# Side-chain changes in a minibinder against a Mycobacteriaceae terminase

The target is a terminase from Mycobacteriaceae, or possibly one domain of it: MSKPSKQAVDPPRSLDPVAREVWDRQAARLWRDGRWHSIDHDLLCLFAETTALYLRLKADVDERGFLVTGRSDTVVRNPALTPLAQARADLLRIAKAIPLALPAVQADGFGAEVDRLLEELR

The starting design is a three-helix minibinder of 66 residues: VDEELIEEIRYVMELLREFGPEFFSPEELKEAKELFLSRLRSLKGEPATEEHLLELEDIFDAAFEQ

A model of the two together, with the target as the first chain:
Amino acid sequence: MSKPSKQAVDPPRSLDPVAREVWDRQAARLWRDGRWHSIDHDLLCLFAETTALYLRLKADVDERGFLVTGRSDTVVRNPALTPLAQARADLLRIAKAIPLALPAVQADGFGAEVDRLLEELR
Amino acid sequence: VDEELIEEIRYVMELLREFGPEFFSPEELKEAKELFLSRLRSLKGEPATEEHLLELEDIFDAAFEQ
């Protein structure tokens, strides 16, 4: 409890506006929930940075689409899709390691229903 | 079937599950999960595409725009 009285704690390094907003929101929630001292602050900063990257890549895909016309009328993947998928996987790994969420999520059946539906896609 | 795409969809589900309570009110989270399931069900009988994945990601992204 010797936390600064301000609920928005400054990040350990400079963040662009999108990353700063993510940091501020998550820090405020973690403080409110009494979890600030039980999580990894460096990983939270990385989470904020990775979210900003993710959103920038997603905006590119939203603007240009999934498929771009290559040579010979060949449809090829947007080159942003690979780093976008990588950023998404990184977000999940970082968030679990912080951790952002408590393990109360396993009781709702959502994950099991998704897994069942994904088996149908095979 | 594209196993990499299925695994990417699974990652989005995990993001929503792990972070939904932190980003959404309980009612918003219920709606987001229902929308996620609805979109996933709409793929029945069709190959999953990256456009479908992006649509699923938009559900999670809504948390950051609020």

The site is largely helical. Binder helix 1 lies across target R88, L92 and K96, and joins helix 2 in covering a hydrophobic stripe formed by target F110, V114, L117, L118 and L121. Helix 3 meets target Y54, K58 and F66. All structures and binding outcomes described here come from prediction, and none has been measured. Each mutant is made from the running best and compared with it.

## E22S

E22S is predicted to boost binding and becomes the running best. The glutamate pairs with target R35 but also sits near the like-charged D33. Serine gives up that salt bridge and hydrogen-bonds to target Q26 and R29, so a small neutral group may better suit this patch of mixed charge.

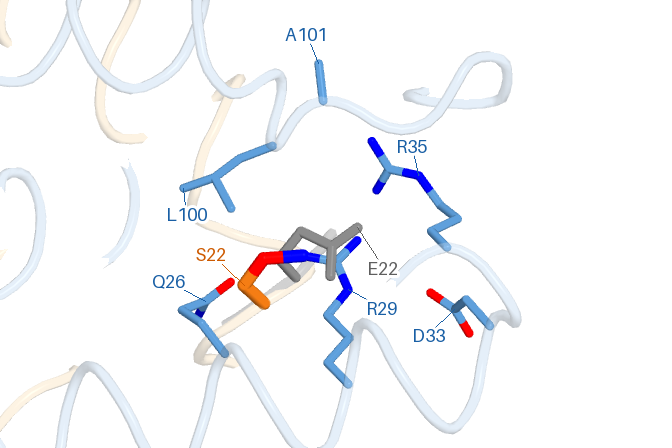
E22S, with the old side chain in gray, the new in orange and target residues, including Q26, R29, D33 and R35, in blue. Here and below, any dashes link polar atoms that lie close in one sampled model; the text counts only contacts that most of the models share.

## K33L and L40I

The K33L and L40I mutant ranks lower. Leucine at 33 still touches target F110 but cannot keep the salt bridge to D108. Isoleucine at 40 retains target L117 while losing V114 and L118. Either loss along helix 2 could be responsible.

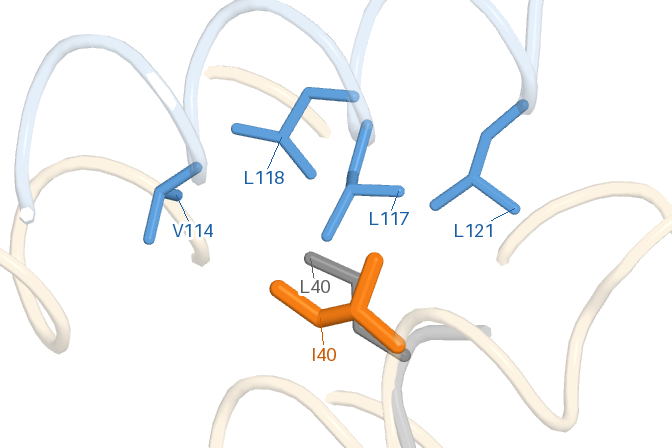
L40I beside target V114, L117, L118 and L121.

## E8Q

E8Q ranks far higher and is carried forward. This helix 1 position stays against target A85, while its salt bridge to target R88 becomes a hydrogen bond. Binder L53 also reaches that arginine, and binder E57 gains a hydrogen bond to target Y54. Removing a charge may let helix 3 settle more closely.

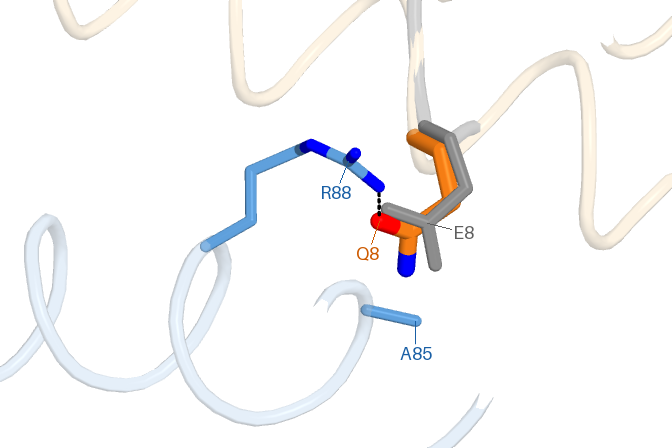
E8Q with target A85 and R88.

## L43M and E46G

Together, L43M and E46G are predicted to diminish binding sharply. Beforehand, binder L43 rests on target L121, and E46, in the following loop, has no lasting contact. The mutant cannot be placed reliably. Glycine might loosen the loop, but this pair alone cannot separate the changes.

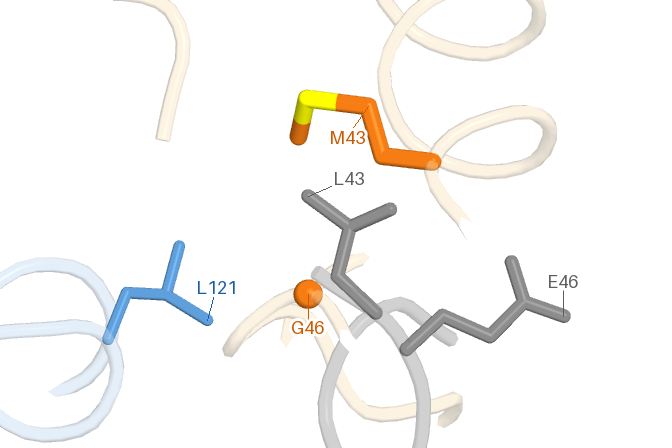
L43M and E46G near target L121, overlaid on the earlier pose.

## F36I and E57K

With F36I and E57K, the design ranks far lower, and its binding mode is uncertain. Binder F36 ordinarily covers target F110 and V114, while E57 bonds to target Y54 and R88. Smaller hydrophobic bulk and a positive charge beside target K58 and R88 are both plausible costs.

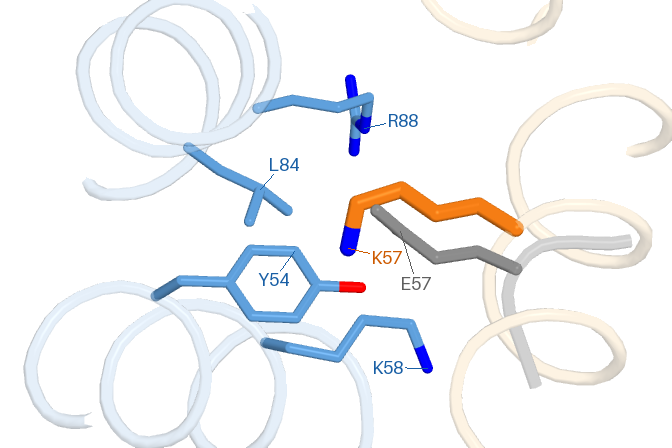
E57K on the earlier pose, among target Y54, K58, L84 and R88.

## L53K

L53K greatly diminishes predicted binding, leaving no dependable model of the complex. The leucine, on helix 3, lies against target R88. Lysine probably replaces a nonpolar contact with repulsion between positive charges.

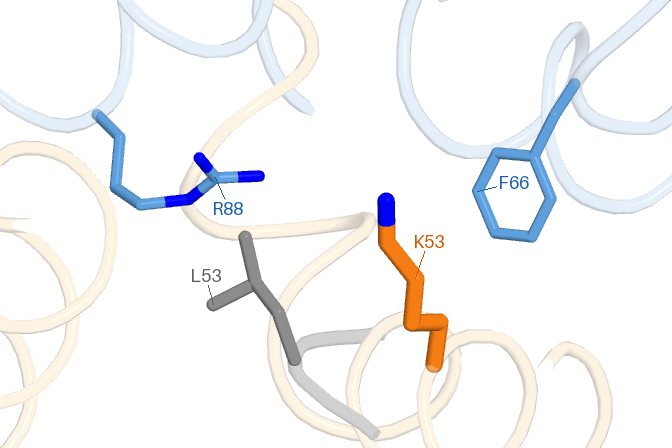
L53K on the earlier pose, with target F66 and R88.

## R17S and L43M

The R17S and L43M mutant ranks higher, and both changes join the running best. Serine keeps the arginine's contact with target F110, while methionine only grazes target L121. Elsewhere, binder E14 gains a salt bridge to target K96, and binder S22 and F23 reach target L100. Neither change can take the credit alone. Methionine's acceptance here does suggest that E46G is the costlier partner in the earlier pair.

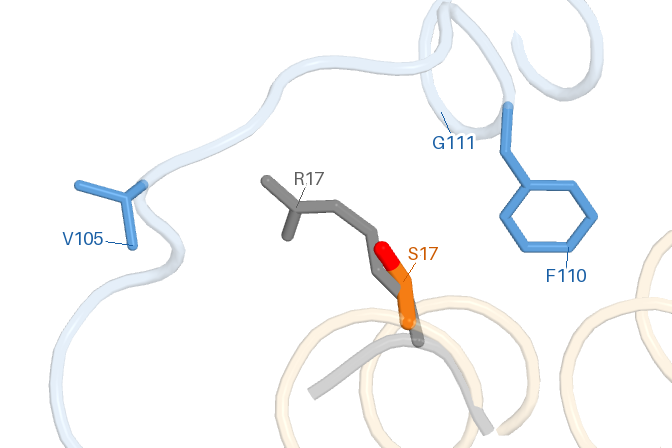
R17S near target V105, F110 and G111.

## S17W

S17W is predicted to diminish binding. Tryptophan touches target Q106 and G111 as well as F110, but binder S22 and F23 leave target L100, and binder A48 loses its backbone hydrogen bond to target L121. The large ring may gain local contact by shifting the rest of the binder.

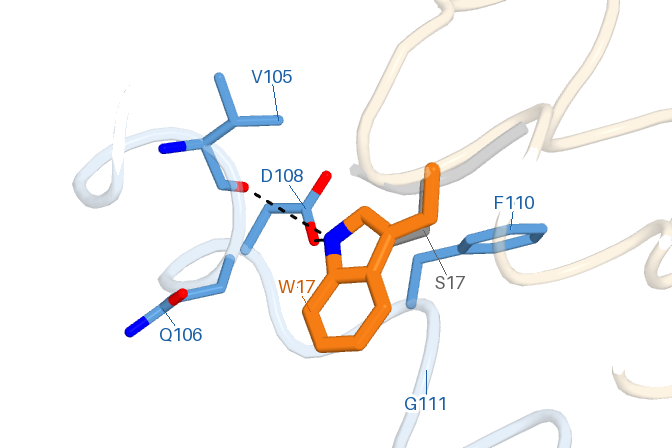
S17W with target Q106, F110 and G111.

## I6E and D61H

Combining I6E with D61H gives a mutant that ranks far lower. Binder I6 sits against target L118 and L121, whereas glutamate scarcely reaches L118. Histidine at 61 loses the aspartate's hydrogen bond to target Y54 and salt bridge to K58. A hydrophobic anchor and a polar one weaken together, and their shares are unknown.

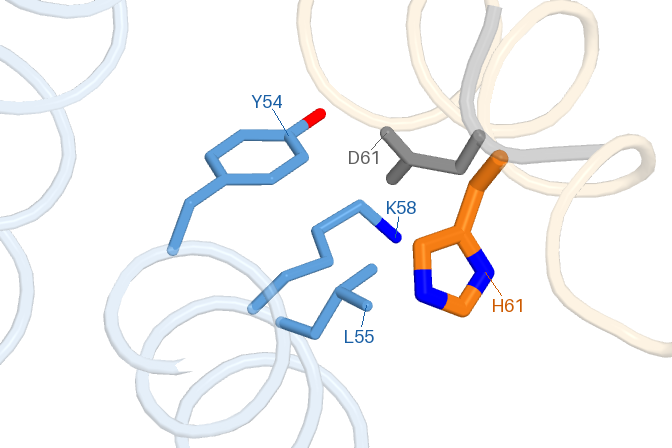
D61H beside target Y54, L55 and K58.

## L54R

Predicted binding diminishes steeply with L54R. The binder's leucine nestles among target K58, V61 and F66, and the mutant has no trustworthy placement. Arginine probably fits poorly on a nonpolar patch bordered by lysine.

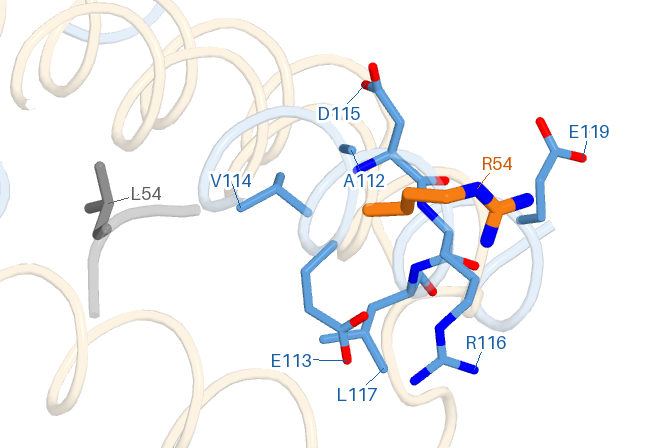
L54R overlaid on the earlier pose, with target A112 to L117 and E119 drawn.

## L15F

L15F ranks lower. The ring keeps this helix 1 position's contacts with target L91 and L92 and adds F47 and A95, while binder S22 loses target L100. Crowding is possible, but the contacts do not clearly explain the result.

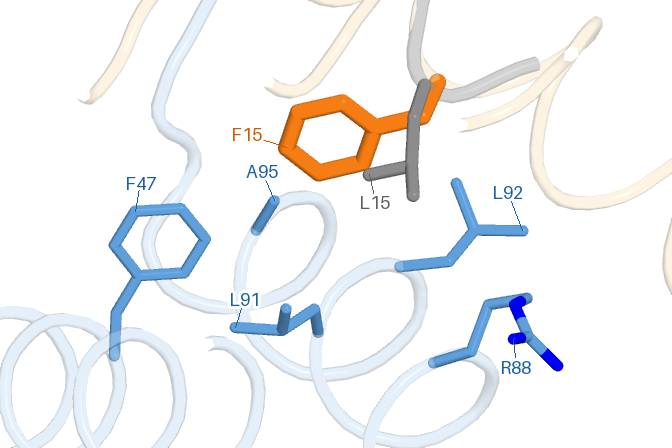
L15F among target F47, L91, L92 and A95.

## M43R

M43R is predicted to diminish binding greatly, and no reliable complex emerges. The methionine's faint contact with target L121 hardly accounts for so large an effect. Since leucine and methionine are both accommodated, the end of helix 2 may need a nonpolar side chain.

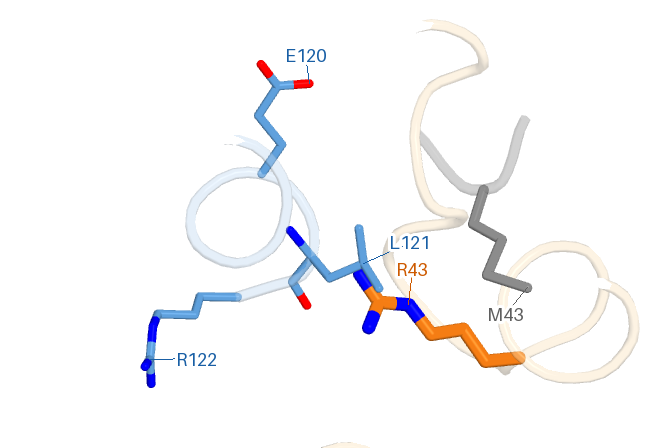
M43R on the earlier pose, near target E120, L121 and R122.

## F19K

The F19K mutant ranks far lower. From helix 1, phenylalanine spans target L92, A95, K96, L100 and A101, of which lysine keeps only A95 and L100. A flexible charged chain is presumably a poor substitute for the broad ring, particularly near target K96.

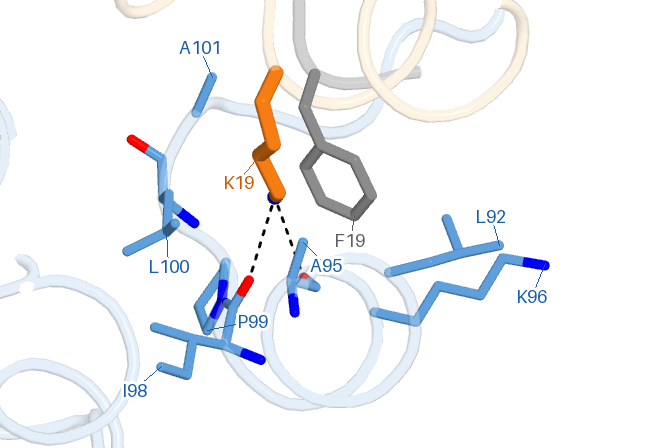
F19K with target L92, A95, K96, L100 and A101.

## F60V

F60V markedly diminishes predicted binding. The phenylalanine only brushes target Y54, and valine makes no persistent contact. Distant bonds disappear too, including binder E14 to target K96 and binder A48 to target L121. The ring may therefore support the arrangement of the binder's own helices.

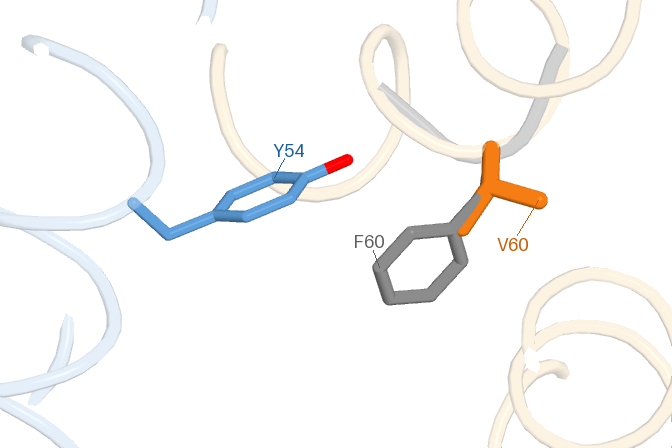
F60V beside target Y54.

## L37W and P47M

Paired, L37W and P47M rank far lower, without a credible docked structure. In the running best, L37 fits against target F110, E113 and V114, and P47 lightly touches target L121. Tryptophan may be too bulky, or losing proline may relax the loop.

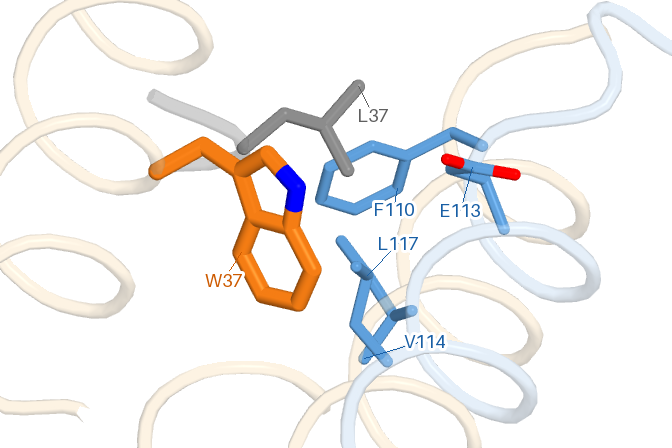
L37W on the earlier pose, with target F110, E113, V114 and L117.

## E14S and E18L

E14S with E18L is predicted to diminish binding substantially. Serine stays on target L92 but forfeits the salt bridge to K96. Position 18 remains peripheral, exchanging a slight contact with target K96 for one with L92. Removing both acids near this lysine is a plausible cause, although neither change is tested alone.

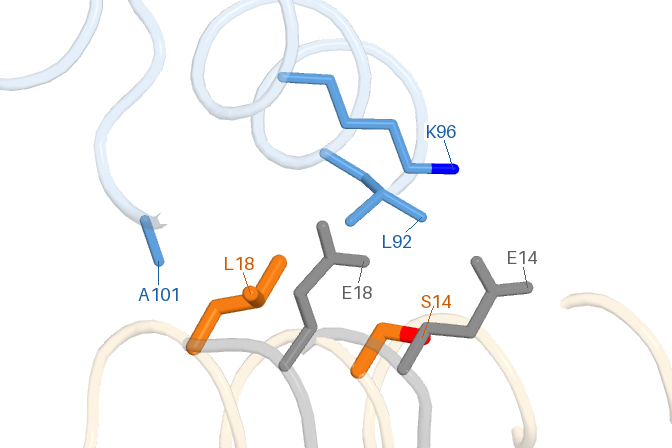
E14S and E18L near target L92, K96 and A101.

## I6F and L54Y

The I6F and L54Y mutant ranks lower. Both rings keep the old contacts, with F6 adding target R122 and the new tyrosine hydrogen-bonding to target D62. Binder F19, however, trades target L92 and A95 for Q26 and F47, suggesting that the added bulk shifts helix 1.

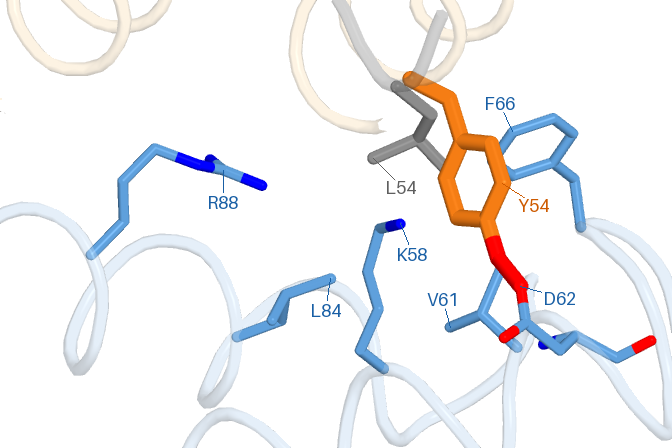
L54Y among target K58, V61, D62 and F66.

## The overall best and the target's preferences

The overall best carries E8Q, R17S, E22S and L43M, ranks far higher than the start and has a confidently predicted interface: VDEELIEQIRYVMELLSEFGPSFFSPEELKEAKELFLSRLRSMKGEPATEEHLLELEDIFDAAFEQ

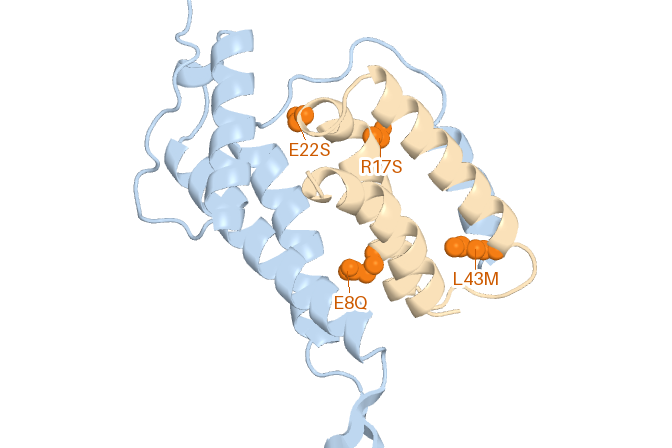
The final complex, with the target pale blue, the binder pale orange and side chains that differ from the start as orange spheres.

The predictions favor a closely fitted hydrophobic surface. Binder I6, M13, F36, L37 and L40 cover the target stripe from F110 to L121. Leucine at binder position 15 and phenylalanine at 19 suit the patch around target L92, and leucine at 54 suits target V61 and F66. Around these, the favored designs pair binder E14 with target K96, binder K33 with target D108, and binder E57 and D61 with target Y54, K58 and R88, although those positions change only in double mutants.

Neutral polar side chains are preferred at binder positions 8 and 22, and serine ranks above tryptophan at 17. The predictions disfavor positive charge at binder positions 19, 43, 53 and 54, and shrinking F60 despite its slight contact. Less certainly, they disfavor altering the loop at 46 and 47. Larger aromatic replacements are also best avoided at the positions tried, since these mutants rank lower even when the new ring touches more of the target.